The target is a head-tail connector protein from Pediococcus, possibly a single domain of it. Its binding site is mostly helical, a hydrophobic surface bordered by charged and polar side chains.

Target sequence: MKNIPDDIYKAMNEMLHDSVRIPIGVDDGLLNQYLKASSSYVLTYTGTADTVINDDRFIFLCVELASFLYENRTTQVKDIPAPLKMVMDQLALNGFNSVKQEV

Starting minibinder, 79 residues: FPFDYGDYDLSDRELRRNIRDFLREMEDLRREYLRDPRVDKDDARALFDYFRDRIERAEQALGFFNQRRVFLIALEGLR

The predicted pose of the binder on its target:
């Protein structure tokens, strides 16, 4: 279970459609599959769903990963690009270092 | 959860100018990072090559700004 708030997921979906130049209402099911796969991967990789979901970097990363996977869906993408793994590593550190979430 | 940076109302010409300006900034950063002995050069090259390719192809402002943000996060990982 993802536990991504609906408003955050809606924002990610709108950003994804814009990033790949596909209007809302077109390929919604397909793009949703990529967004769900990318968000699930990031949450699993980082291991800290509660703190990661509140980090704006989570939104940016999920959209870039989903758009990359969508745009390369007809090629042999065998692994997540190393630059995106670097971002996941940064997100994982911020998830464990939740001091910045002081309120 | 909107962050305001993704809602820029840019014309196509303004977008291409912003992209060109940022690609030039990335070129400067690339030289700086490849010169830094603490930076893994293969990781830096992969990072800059990936985002340069993605950003130069951006056709929407929101996509460009998202890619720029993710690039800056990745850059922090090189330190």

The starting binder lay mainly with helices 3 and 4 against the site, covering target M15, F60, P83, M86 and V87 and forming salt bridges to target R21, R57, E64 and E71. None of these binders was made or assayed; all structures and binding effects are predictions. Each variant was built on and compared with the template, the best design up to that point.

## Variant 1: N66F

N66F was predicted to impair binding severely. In binder helix 4, N66 had rested against target M15 and F60 and hydrogen-bonded to the F60 backbone. Phenylalanine cannot make that bond and may have been too bulky for this arrangement. The variant had no reliable pose, and the starting design remained the template.

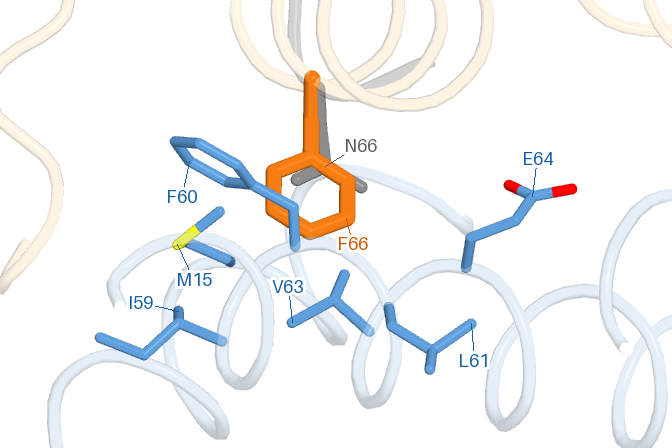
N66F overlaid on the template pose near target M15 and F60, with the old side chain gray, the new one orange and target residues blue. In every panel, a dashed line is a polar contact in that particular model; the text counts only contacts that most of the models share.

## Variant 2: G6R+N66F

G6R+N66F scored far below the template. Binder G6, in helix 1, had made no lasting contact with the target. Placing arginine there did not rescue N66F, and the binder's position again could not be determined.

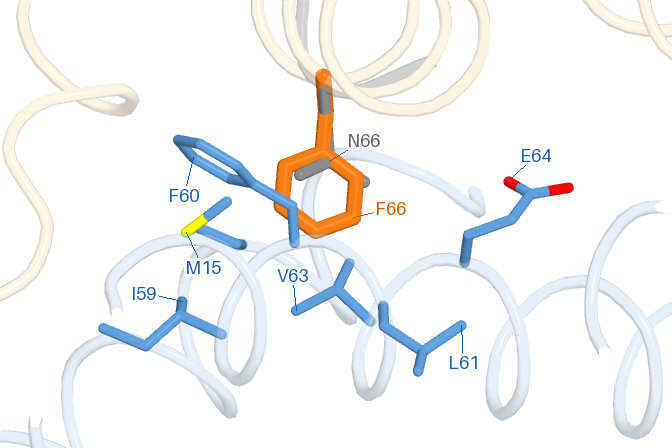
N66F from this pair, overlaid on the template pose beside target M15, I59 and F60.

## Variant 3: L62V+L78N

L62V+L78N came out far behind in the prediction. Both binder leucines sat in helix 4, L62 against target M15 and D18, and L78 against target M86. Valine shortens one side chain and asparagine makes the other polar, so either could have weakened the packing. No dependable pose emerged.

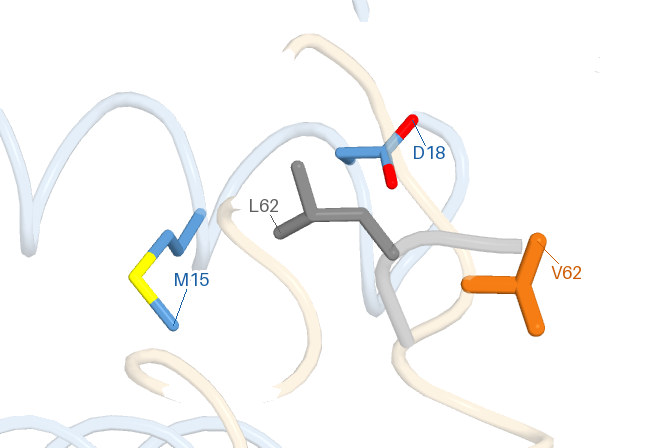
L62V superimposed on the template pose, with target M15 and D18.

## Variant 4: F3Y+L47I

With F3Y+L47I, predicted binding was greatly impaired. Binder F3, in helix 1, had contacted target M15, I59 and F60, while L47 in helix 3 only grazed target P83 and M86. A hydroxyl may suit that nonpolar patch poorly, and isoleucine favors helices less than leucine, but the pose was uncertain and neither edit was tried alone.

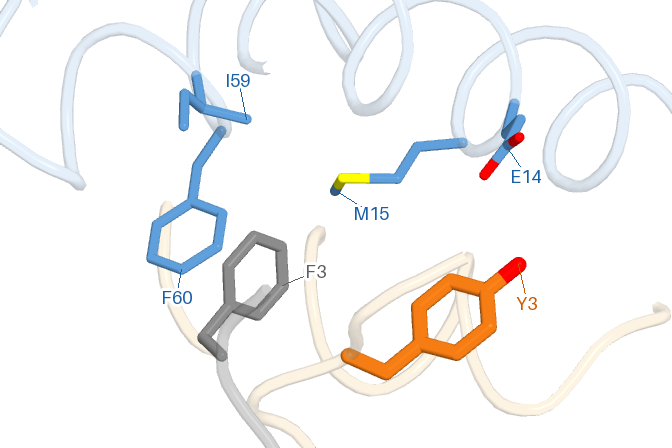
F3Y placed on the template pose near target M15, I59 and F60.

## Variant 5: I73R

I73R put the design far below the template. In binder helix 4, I73 had lain against target R57, V87 and Q90. Arginine would replace a hydrophobic contact with a positive charge beside target R57. Repulsion is a plausible cause, although there was no trustworthy pose to show it.

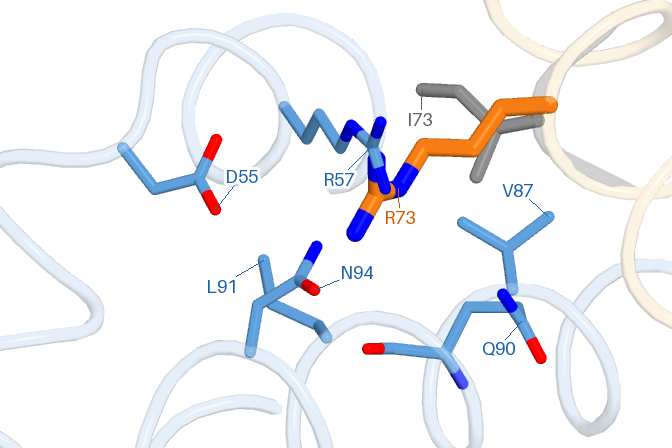
I73R overlaid on the template pose among target R57, V87 and Q90.

## Variant 6: E59Y

The prediction left E59Y far behind. Binder E59, in the loop before helix 4, had leaned on target R21 and formed a salt bridge with it. Tyrosine removes that charge pairing, which may explain why the variant found no convincing placement.

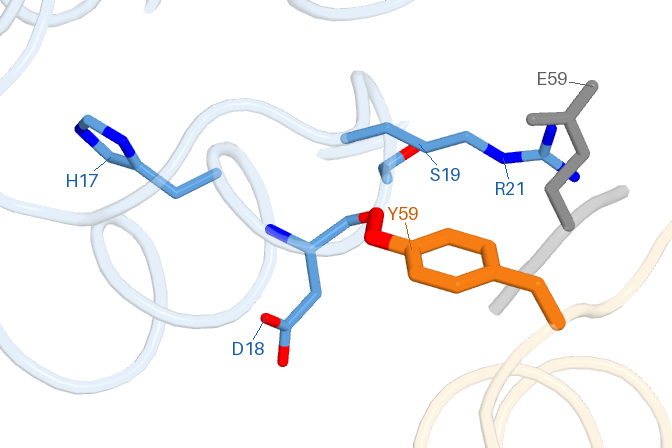
E59Y beside target D18, S19 and R21.

## Variant 7: A46I+Y50F

A46I+Y50F was predicted to impair binding heavily. In binder helix 3, Y50 had hydrogen-bonded to target E64 and also contacted target F68, P81, P83 and L84, whereas A46 just brushed target P83. Phenylalanine lacks the bonding hydroxyl, and isoleucine adds bulk near the proline. Either could have contributed, and the pose was unresolved.

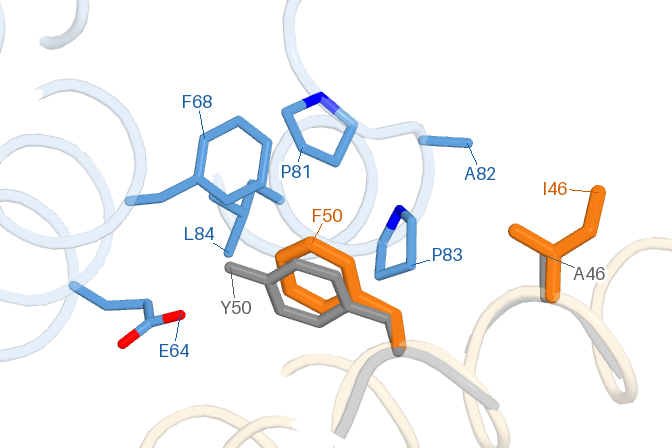
A46I+Y50F set on the template pose, with target E64, F68, P83 and L84.

## Variant 8: L78Y

L78Y scored far below the template. Binder L78 had met target M86 from the end of helix 4. A larger, more polar ring may fit that methionine less well than leucine did, though the modelled complex was too uncertain to tell.

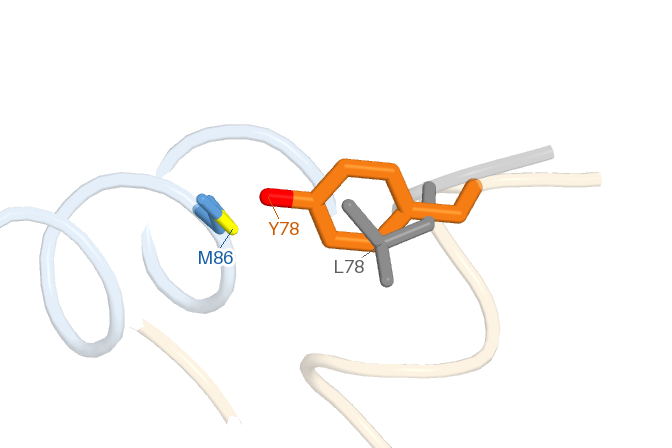
L78Y superimposed on the template pose next to target M86.

## Variant 9: A74V

A74V was predicted to improve binding greatly. In binder helix 4, A74 had scarcely reached target P83, M86 and V87. Valine settled against V87, probably filling space that alanine had left open.

The pose also shifted. Binder A46 gained contact with target P83, binder F51 met target F60, and binder R54 hydrogen-bonded to target S19. Meanwhile binder F3 left target M15 and F60, and binder Y50 left target F68. This variant became the template.

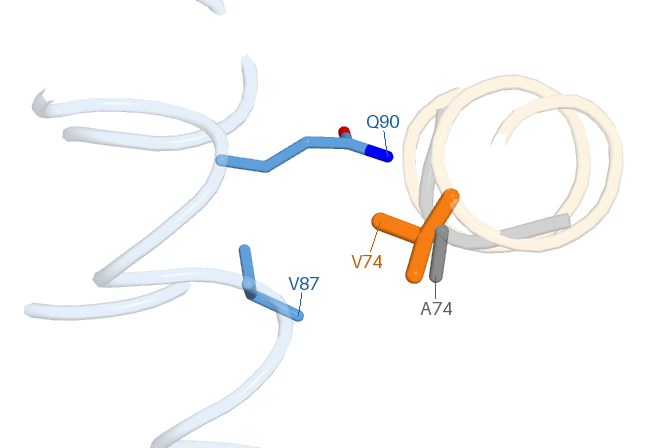
A74V near target V87 and Q90, with the old binder overlaid on the new pose.

## Variant 10: G63T

G63T came out far behind the new template in the prediction. Binder G63, in helix 4, had made only glancing contact with target M15. A branched side chain may have been hard to accommodate in this setting, but without a reliable pose the contacts do not explain the loss.

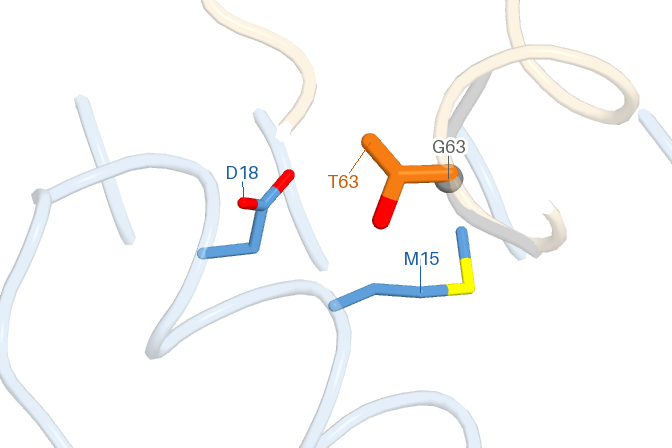
G63T placed on the template pose beside target M15 and D18.

## Variant 11: L62A

L62A scored below the template. Binder L62 now rested on target A11 and M15, and alanine held neither contact. The backbone of binder V74 gained a hydrogen bond to target Q90, which apparently did not make up for the missing hydrophobic surface.

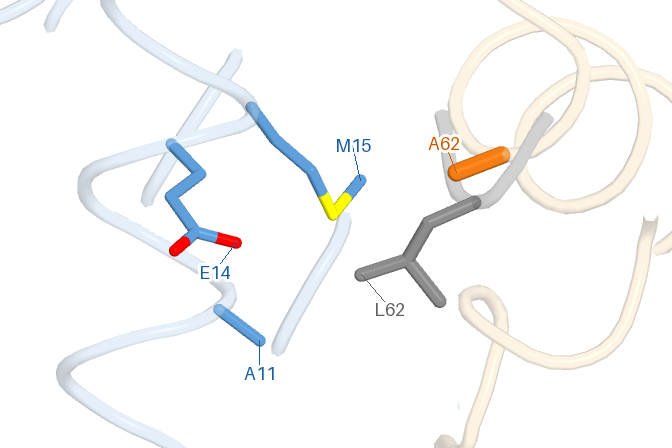
L62A facing target A11, E14 and M15.

## Variant 12: R57Y+V74N

R57Y+V74N sharply impaired predicted binding. Binder R57, in helix 3, had hydrogen-bonded through its backbone to target R21, with their positive charges close together. Tyrosine would relieve that repulsion, but asparagine at binder position 74 would put a polar amide against target V87. The latter seems the likelier cost, though the edits were not separated and no clear pose formed.

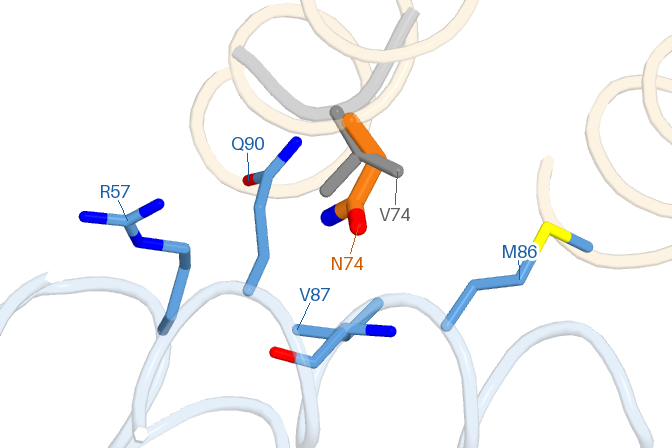
V74N overlaid on the template pose near target R57, V87 and Q90.

## Variant 13: V70D

V70D fell far below the template. From helix 4, binder V70 had contacted target D56, R57, F60 and V87. Aspartate would bury a charge against hydrophobic residues and beside the acidic target D56, a likely reason that the binder could no longer be placed reliably.

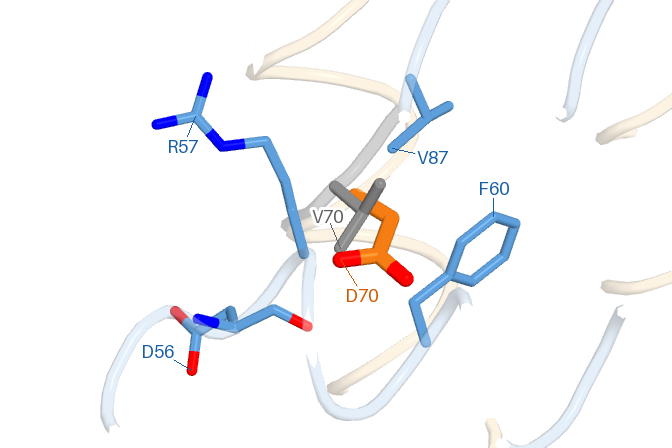
V70D set on the template pose among target D56, R57, F60 and V87.

## Variant 14: G63T+Q67Y

G63T+Q67Y came out ahead in the prediction. In binder helix 4, T63 touched and hydrogen-bonded to target D18, where glycine had only skimmed target M15. Binder Q67 had contacted target F60; tyrosine kept that contact, reached target M15 and E64, and hydrogen-bonded to E64. Nearby, binder N66 lost its packing against target F60.

G63T alone had scored far below this same template, so the threonine's effect evidently depended on position 67, one helical turn away. Q67Y was never tried alone. Both edits entered the template.

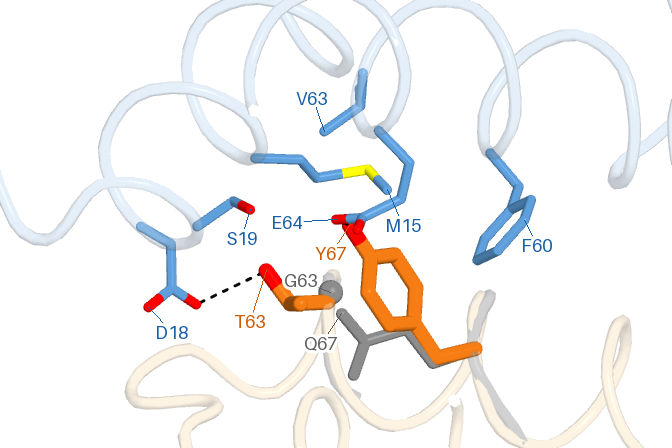
G63T+Q67Y with target M15, D18, F60 and E64.

## Variant 15: Y67V

Y67V scored about level with the template. Binder V67 still touched target F60 but gave up target M15 and E64, including the hydrogen bond. Elsewhere, binder R57 gained a bond to the target S19 backbone, while bonds to target S67 and Q90 disappeared. Nonpolar contact with target F60 may therefore have been enough at this position. The template kept Y67.

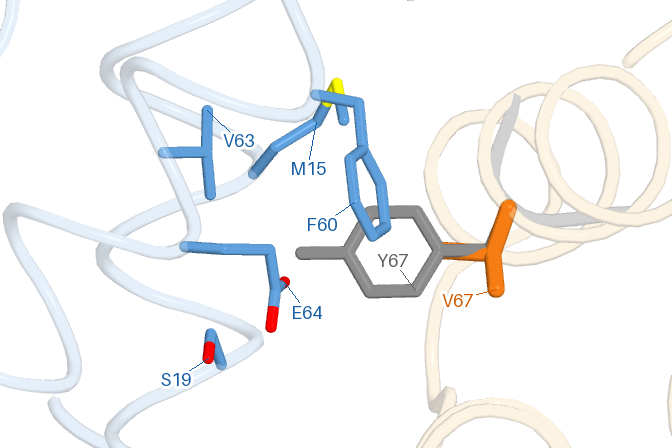
Y67V beside target M15, F60 and E64.

## Variant 16: N66F

On this template, N66F was predicted to improve binding. Binder N66 had been touching target M15 and hydrogen-bonding to the target D56 backbone. Phenylalanine traded that bond for packing across target M15, D56, I59 and F60, a largely hydrophobic patch suited to a ring.

The same edit had scored far below the starting design. The shifted pose or the edited neighbors presumably made room for it, and it was carried forward.

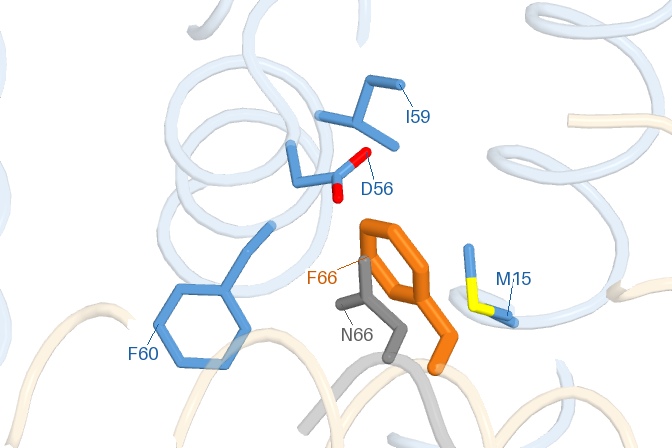
N66F among target M15, D56, I59 and F60.

## Variant 17: F51N

F51N landed far behind in the prediction. Binder F51, in helix 3, had lain against target F60. A small polar amide probably could not replace this contact between aromatic rings, and no credible pose remained. The template kept F51.

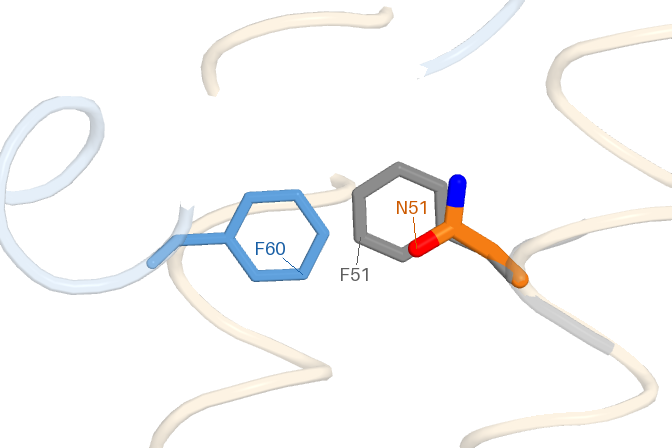
F51N superimposed on the template pose next to target F60.

## The final design

The best design overall carried G63T+N66F+Q67Y+A74V. It scored far above the starting design, with a confidently predicted interface.

Final sequence: FPFDYGDYDLSDRELRRNIRDFLREMEDLRREYLRDPRVDKDDARALFDYFRDRIERAEQALTFFFYRRVFLIVLEGLR

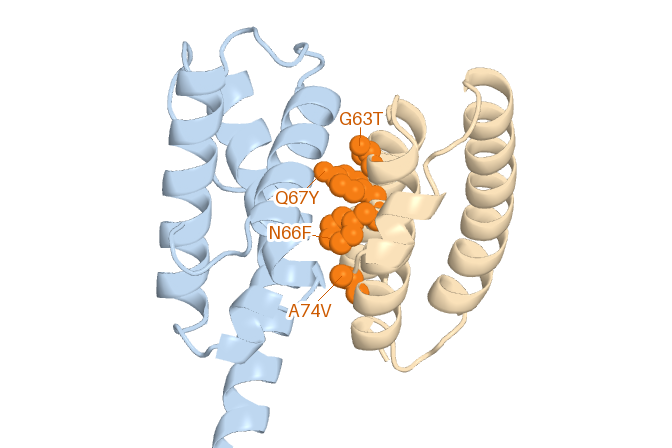
The whole final complex, with the target pale blue, the binder pale orange and the side chains that differ from the start as orange spheres.

## What the predictions favored

The predictions favored a hydrophobic face on binder helix 4: leucine at 62 against target A11 and M15, valine at 70 against target F60, isoleucine at 73 along target R57, and valine at 74 against target V87. Target F60 was also covered by binder F51, F66 and position 67, where tyrosine and valine served about equally. Context mattered, since binder F66 was favored only after the other retained edits, and T63 only once Q67 had been replaced.

Around this core, the favored design paired acidic binder E59 with target R21, binder T63 with target D18, and binder Y50 and R54 with target E64. Of these pairings, only the first was removed by a single edit.

The binder changes to avoid were aspartate at 70, arginine at 73, a small polar residue at 51, alanine at 62, and tyrosine at 59 or 78. Asparagine at 74 or 78 and loss of the Y50 hydroxyl also looked unfavorable, though each was seen only alongside another edit.